Interviewer: The target is a nuclear transport factor 2 family protein from Sphingomonadaceae, possibly a single domain of it.

Target sequence: MPDNTAIIAELADRQAITDLLLAYCGACDRCDEGALHACFHPDSTHDHGGYRGPSSEWVAPALAWLQGRASITHMIATPRIVVRGDSAVSDCHFVAYNRLAKDADLTEEVLVKGRYVDRLVRTAEGWKIIHRVGIHDLELVRDIPTSDRPDPQGPKSGTGADDPFTKELAALLAS

Starting minibinder: SERIFIFNRDGTVTIRTDEGVVTLPLDESDEDFWDFYYHIRSGDPDDPETQEARRLFRELAREQQ

Backbone model:
Amino acid sequence: MPDNTAIIAELADRQAITDLLLAYCGACDRCDEGALHACFHPDSTHDHGGYRGPSSEWVAPALAWLQGRASITHMIATPRIVVRGDSAVSDCHFVAYNRLAKDADLTEEVLVKGRYVDRLVRTAEGWKIIHRVGIHDLELVRDIPTSDRPDPQGPKSGTGADDPFTKELAALLAS
Amino acid sequence: SERIFIFNRDGTVTIRTDEGVVTLPLDESDEDFWDFYYHIRSGDPDDPETQEARRLFRELAREQQ
Repeated sequence: MPDNTAIIAELADRQAITDLLLAYCGACDRCDEGALHACFHPDSTHDHGGYRGPSSEWVAPALAWLQGRASITHMIATPRIVVRGDSAVSDCHFVAYNRLAKDADLTEEVLVKGRYVDRLVRTAEGWKIIHRVGIHDLELVRDIPTSDRPDPQGPKSGTGADDPFTKELAALLAS
Repeated sequence: SERIFIFNRDGTVTIRTDEGVVTLPLDESDEDFWDFYYHIRSGDPDDPETQEARRLFRELAREQQ
């Protein structure tokens, strides 16, 4: 099959951008500051949740808000991606979830539904987000009884090195 | 208890709580709006500023009935 190079490059770009957006979600979920910074171009800007400014200055406050919360989850639907040379735009819906124990009996549950609309650029280190618009469509906040699983019998989400994905990835890369 | 924030396409936000429903203009640069929003969303019920925000919410809800 001669000359499929352009098609393969387009598919590779789409996959790399999708992987970047999923890496963003995982970095938030695991409160991984280095991984979260790595999603953004150094000159990236943010317009999300009442913050407008450099993405680099958004990361620490965002993770500070997530710190101490349980079941931090960021899920995205399949992004719509348009690539033009070394630039791209993407649009995806997201659902974000977390819980915060307010006291021994009551937990605040937060669910956010919205969209990420991103501009992206190709760099020597791969695709990076250069402008993030985080749209909140709906926020549901409610108080629920604190979950009681004093001895759960299975794998748990972790932060950084404690998460099963981080462990499996490290093992793969060492092989 | 529930607190629901609906960000409407016309540039308003609708806030529903156990104490009523309020629709307000959303000005993202308005620090007073964000202060009110965060008090309603997650404020400590023992905080006097949260108590005042909830009092204002109830008054606005009655006015918009």

Where is the site?

Designer: The binder's first strand pairs, backbone to backbone, with the target strand running from His136 to Asp143. Other binder residues reach the target's Glu108 and its Asp47 to Arg52 segment. All structures and binding changes here are computational predictions, unconfirmed by measurement.

Interviewer: With the starting binder as the reference, what does Glu2Pro/Tyr38Met do?

Designer: Computed binding stays about level, so the reference stands. Pro2 only grazes target Arg142, where glutamate packed, and binder Ser1 loses its backbone hydrogen bond to target Asp143. Tyr38 had little contact to lose.

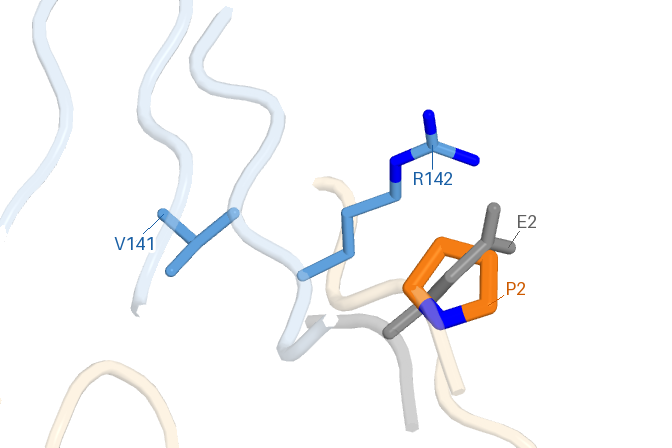
Glu2Pro beside target Val141 and Arg142, with the old side chain gray, the new one orange and target residues blue. Dashes in these pictures mark polar contacts in a single prediction; the text counts only contacts that most of the models share.

Interviewer: And Ser1Glu/Arg3Leu?

Designer: It is predicted to weaken binding sharply, and no reliable pose emerges. In the reference, Ser1 hydrogen-bonds to target Asp143 and Arg3 forms a salt bridge with it. Removing that positive charge while adding a negative one probably suits this acidic spot poorly.

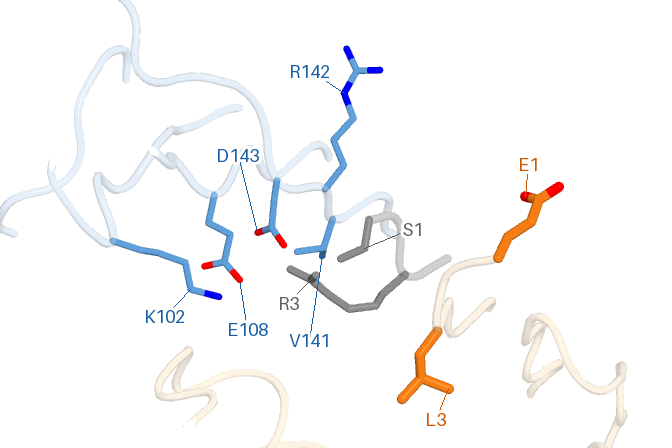
Arg3Leu and Ser1Glu laid onto the earlier pose, near target Glu108, Val141 and Asp143.

Interviewer: What about Glu28Arg/Asp44Asn?

Designer: This design is expected to enhance affinity and becomes the reference. Glu28 paired with target Arg52 but sat near the like-charged Asp47. Arg28 instead forms a salt bridge with Asp47 and hydrogen-bonds to the target backbone at Gly49 and Tyr51, apparently outweighing repulsion from Arg52. Position 44 has no steady contact, though its contribution cannot be excluded.

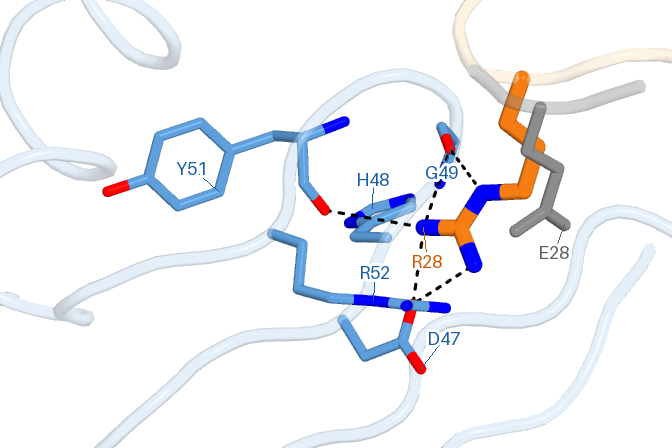
Glu28Arg with target Asp47, Gly49, Tyr51 and Arg52.

Interviewer: How does Ser1Leu/Phe5Leu/Phe7Leu/Tyr37Trp compare?

Designer: Computed binding goes down. The strand pairing survives, but Leu7 loses the phenylalanine's packing against target His136 and Glu139, and Leu1 drops a hydrogen bond to target Asp143. Leu5 and Trp37 still touch target Glu139. Reduced coverage at position 7 is one plausible cause.

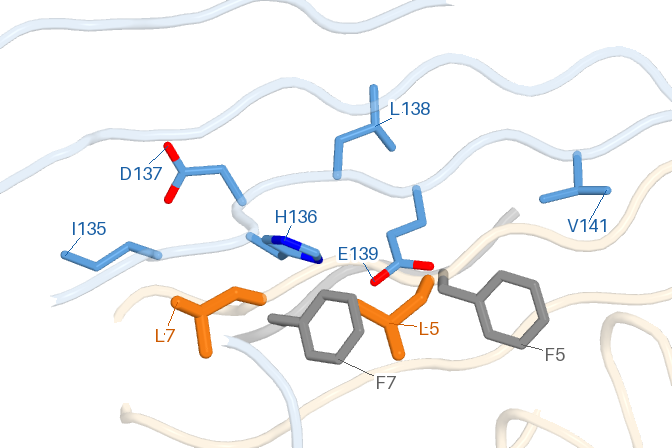
Phe7Leu and Phe5Leu along target His136, Asp137 and Glu139.

Interviewer: What happens with Arg3His/Ile4Thr?

Designer: Expected affinity falls steeply, and the binder's placement becomes uncertain. In this reference, Arg3 bridges target Glu108 and Asp143, while Ile4 rests on target Leu140. Histidine is shorter and mostly neutral, and threonine is less hydrophobic, so both contacts may suffer.

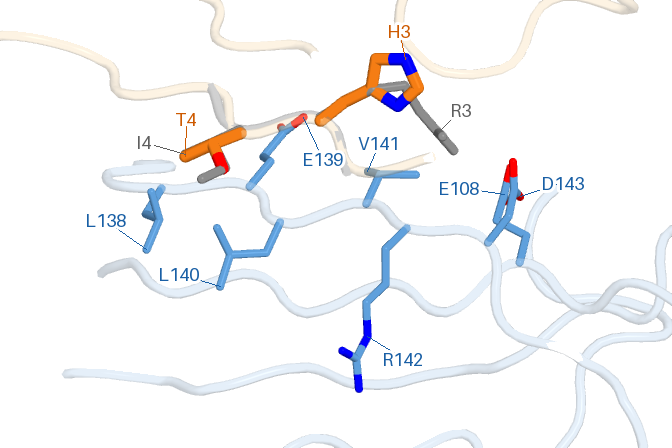
Arg3His and Ile4Thr near target Glu108, Leu140 and Asp143.

Interviewer: And Arg3Gln/Ile4Leu/Phe7Tyr/Tyr37Gln?

Designer: It is predicted to weaken binding greatly, again without a trustworthy pose. Glutamine cannot reproduce Arg3's salt bridges, but the other mutations also alter residues touching target Leu140, His136 and Glu139, so the cause is unresolved.

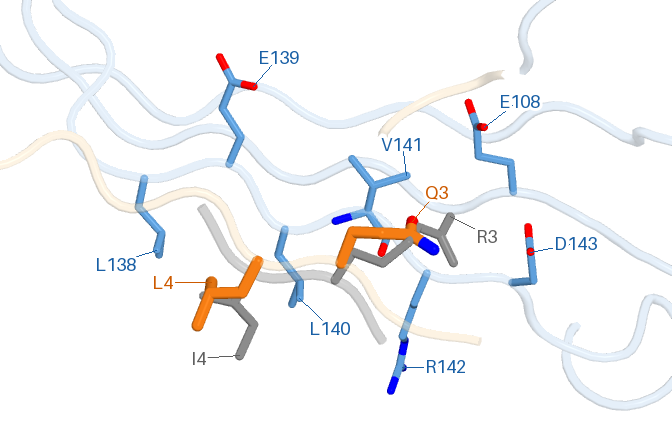
Arg3Gln and Ile4Leu near target Glu108, Leu140 and Asp143.

Interviewer: What does Ile4Val/Ile40Phe/Asn44Asp/Leu56Arg give?

Designer: It is expected to reduce affinity. Val4 still meets target Leu140, Asp44 brushes target Lys102, and positions 40 and 56 make no lasting contact. Binder Ser42 loses its hydrogen bond to target Glu108, perhaps because the mutations shift its helix.

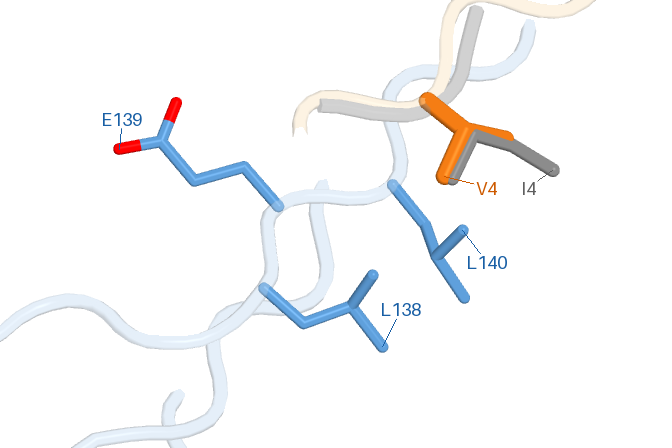
Ile4Val beside target Leu138, Glu139 and Leu140.

Interviewer: How about Arg3Val/Phe5Tyr?

Designer: Computed binding goes down. Val3 keeps the backbone pairing with target Val141 but loses the packing there and both salt bridges. Tyr5 meets target Glu139 as phenylalanine did, making position 3 the likelier cause.

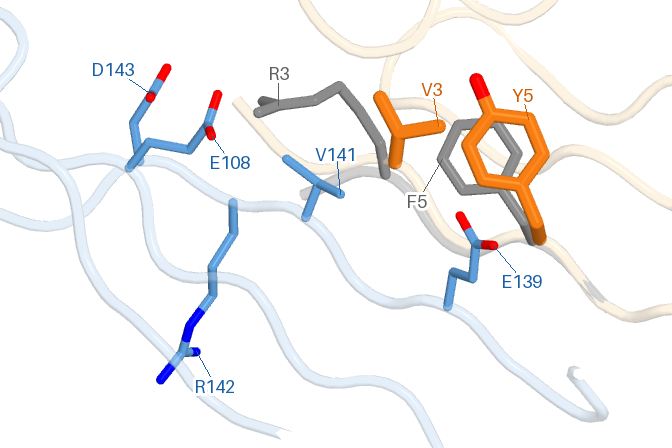
Arg3Val and Phe5Tyr with target Glu108, Glu139, Val141 and Asp143.

Interviewer: And Ser1Pro/Glu2Asp/Ile6Val/Phe7Met?

Designer: Expected affinity is essentially unchanged, and the reference stays. Pro1 gives up the hydrogen bonds to target Asp143, while Asp2 gains a salt bridge with target Arg142, possibly compensating. Met7 covers less than phenylalanine but still lies against target His136. Position 6 remains peripheral.

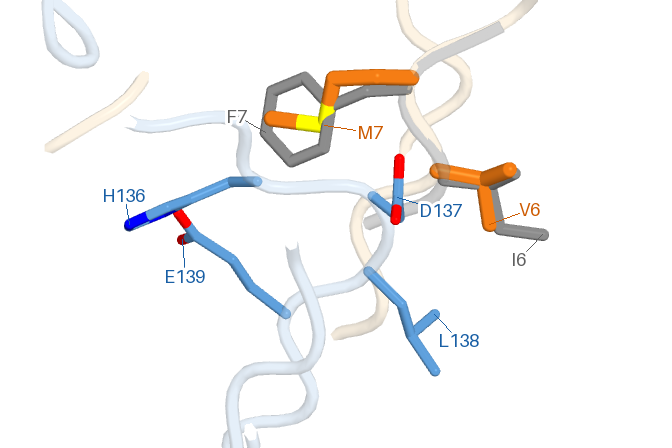
Phe7Met and Ile6Val beside target His136, Asp137 and Leu138.

Interviewer: What about Phe7Trp/Tyr37Lys/Arg41Ala/Ser42His?

Designer: This is predicted to strengthen binding, so all four carry forward into the reference. Trp7's broad ring lies against target His136, Leu138 and Glu139. Lys37 replaces tyrosine's hydrogen bond to Glu139 with a salt bridge, taking over the one Arg41 made. His42 keeps serine's hydrogen bond to target Glu108, packs against Glu108 and Val141, and adds a backbone hydrogen bond to target Lys102. No single mutation can claim the gain.

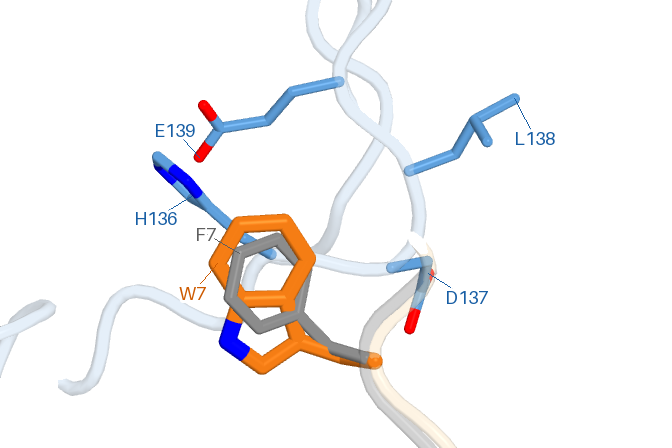
Phe7Trp with target His136, Asp137, Leu138 and Glu139.

Interviewer: How does Trp7Tyr/Arg16Ile/Arg28Ser/His42Ser fare?

Designer: It is expected to reduce affinity. Ser28 hydrogen-bonds to target Arg52 but loses the Asp47 salt bridge, and Ser42 keeps histidine's hydrogen bonds without its packing. Those losses seem likelier causes than Tyr7, which still covers target His136, or position 16, which has no steady contact.

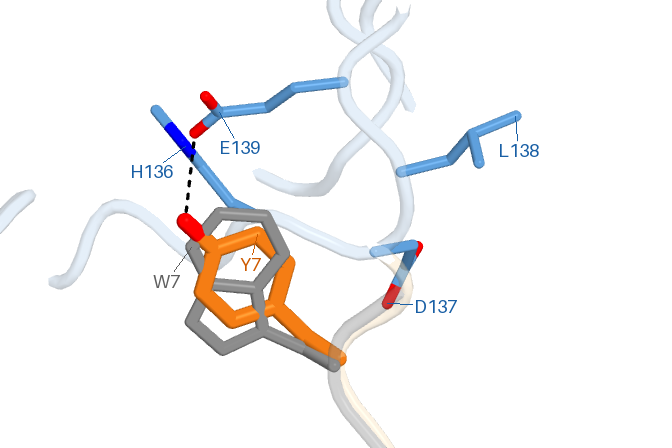
Trp7Tyr beside target His136, Asp137 and Glu139.

Interviewer: And Arg3Gln/Ile6Asn?

Designer: Computed binding goes down sharply. Gln3 retains only its backbone pairing with target Val141, and binder His42 loses its bond to target Lys102. The missing salt bridges probably matter, though Asn6, which hardly touches the target, could also destabilize the binder's strand.

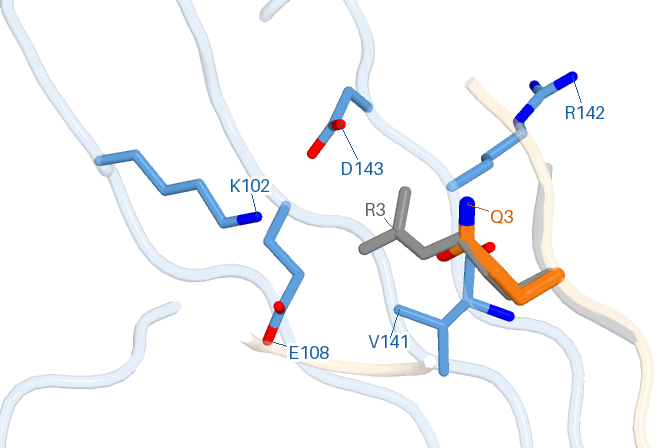
Arg3Gln near target Lys102, Glu108, Val141 and Asp143.

Interviewer: What follows from His42Lys/Asn44Gln?

Designer: A large drop in affinity is expected. Lysine might seem a natural partner for target Glu108, but it loses histidine's contacts and lies against target Trp65, near the like-charged Arg69. Position 44 only skims target Lys102 either way, which points to position 42.

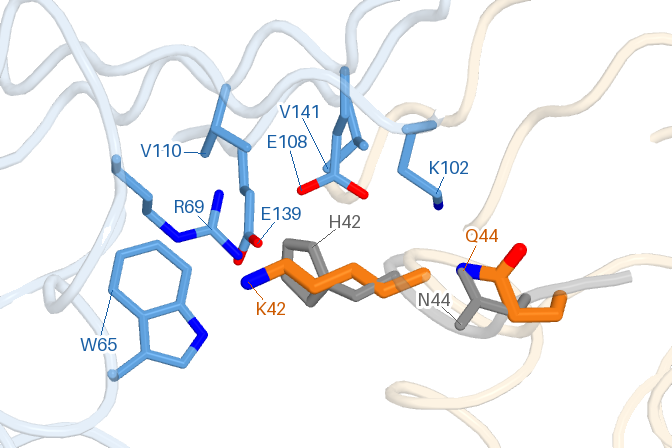
His42Lys and Asn44Gln with target Trp65, Arg69, Lys102 and Glu108.

Interviewer: What about Val13Leu/Leu26Ala?

Designer: Computed binding goes up, and this design becomes the reference. Neither position has a steady target contact, although binder Trp7 gains a hydrogen bond to target Glu139. The binder's own packing may adjust, but the contacts do not really explain the gain.

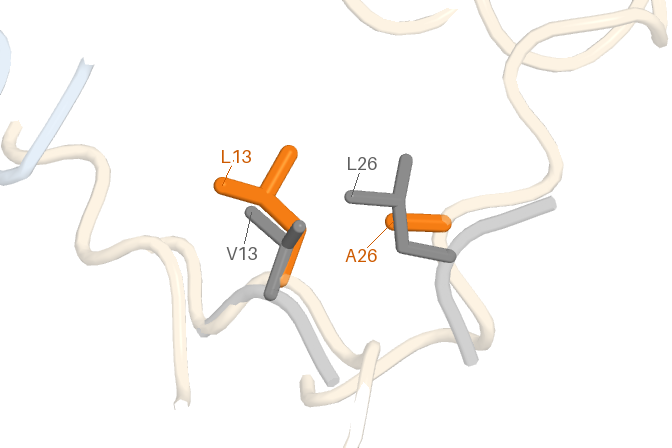
Val13Leu and Leu26Ala, with no target residue close enough to draw.

Interviewer: And Trp7Thr/Pro45Ile?

Designer: It is predicted to weaken binding substantially. Thr7 hydrogen-bonds to the target backbone but loses tryptophan's packing on His136 and Asp137 and its bond to Glu139. Threonine is probably too small here, though losing Pro45 could also disturb a binder loop.

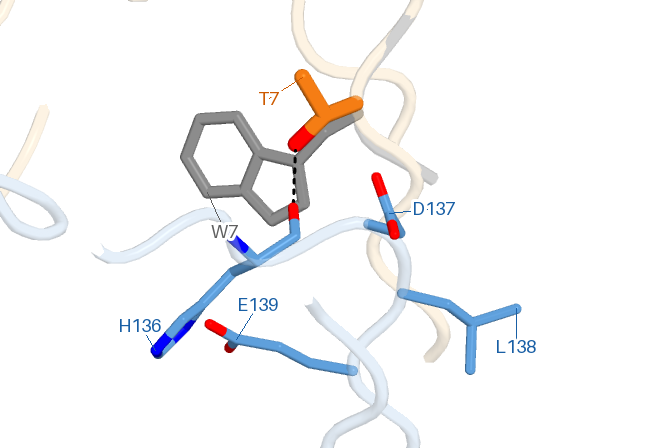
Trp7Thr with target His136, Asp137 and Glu139.

Interviewer: What does Glu31Pro/Glu63Ala do?

Designer: Computed binding holds about steady, and the reference stays. Both helix positions lack persistent target contacts before and after.

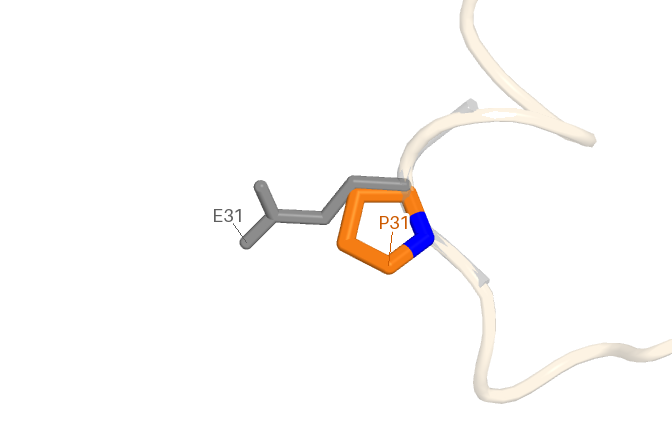
Glu31Pro, with no target residue close enough to draw.

Interviewer: Which design is best overall?

Designer: The one carrying Phe7Trp/Val13Leu/Leu26Ala/Glu28Arg/Tyr37Lys/Arg41Ala/Ser42His/Asp44Asn. It has a confidently modelled interface and is predicted to bind far more strongly than the starting binder.

Final sequence: SERIFIWNRDGTLTIRTDEGVVTLPADRSDEDFWDFKYHIAHGNPDDPETQEARRLFRELAREQQ

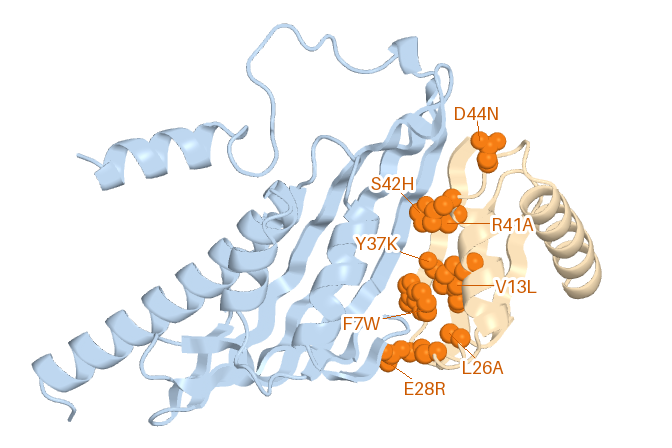
The final complex, with the target pale blue, the binder pale orange and side chains that differ from the start as orange spheres.

Interviewer: What does this target want from a binder?

Designer: The predictions favor a strand paired with the target's Asp137 to Asp143, with positive side chains facing its acids: binder Arg3 for Asp143, Arg28 for Asp47 and Lys37 for Glu139. They also favor hydrophobic Ile4 on target Leu140, Phe5 against target Glu139, a large residue such as Trp7 over target His136, and His42 both packing and hydrogen-bonding at target Glu108. Binder positions 1 and 2 look more tolerant.

The predictions argue against replacing Arg3, putting a small residue at position 7, or using lysine at position 42. Since the mutations come in groups, each of these preferences is an inference.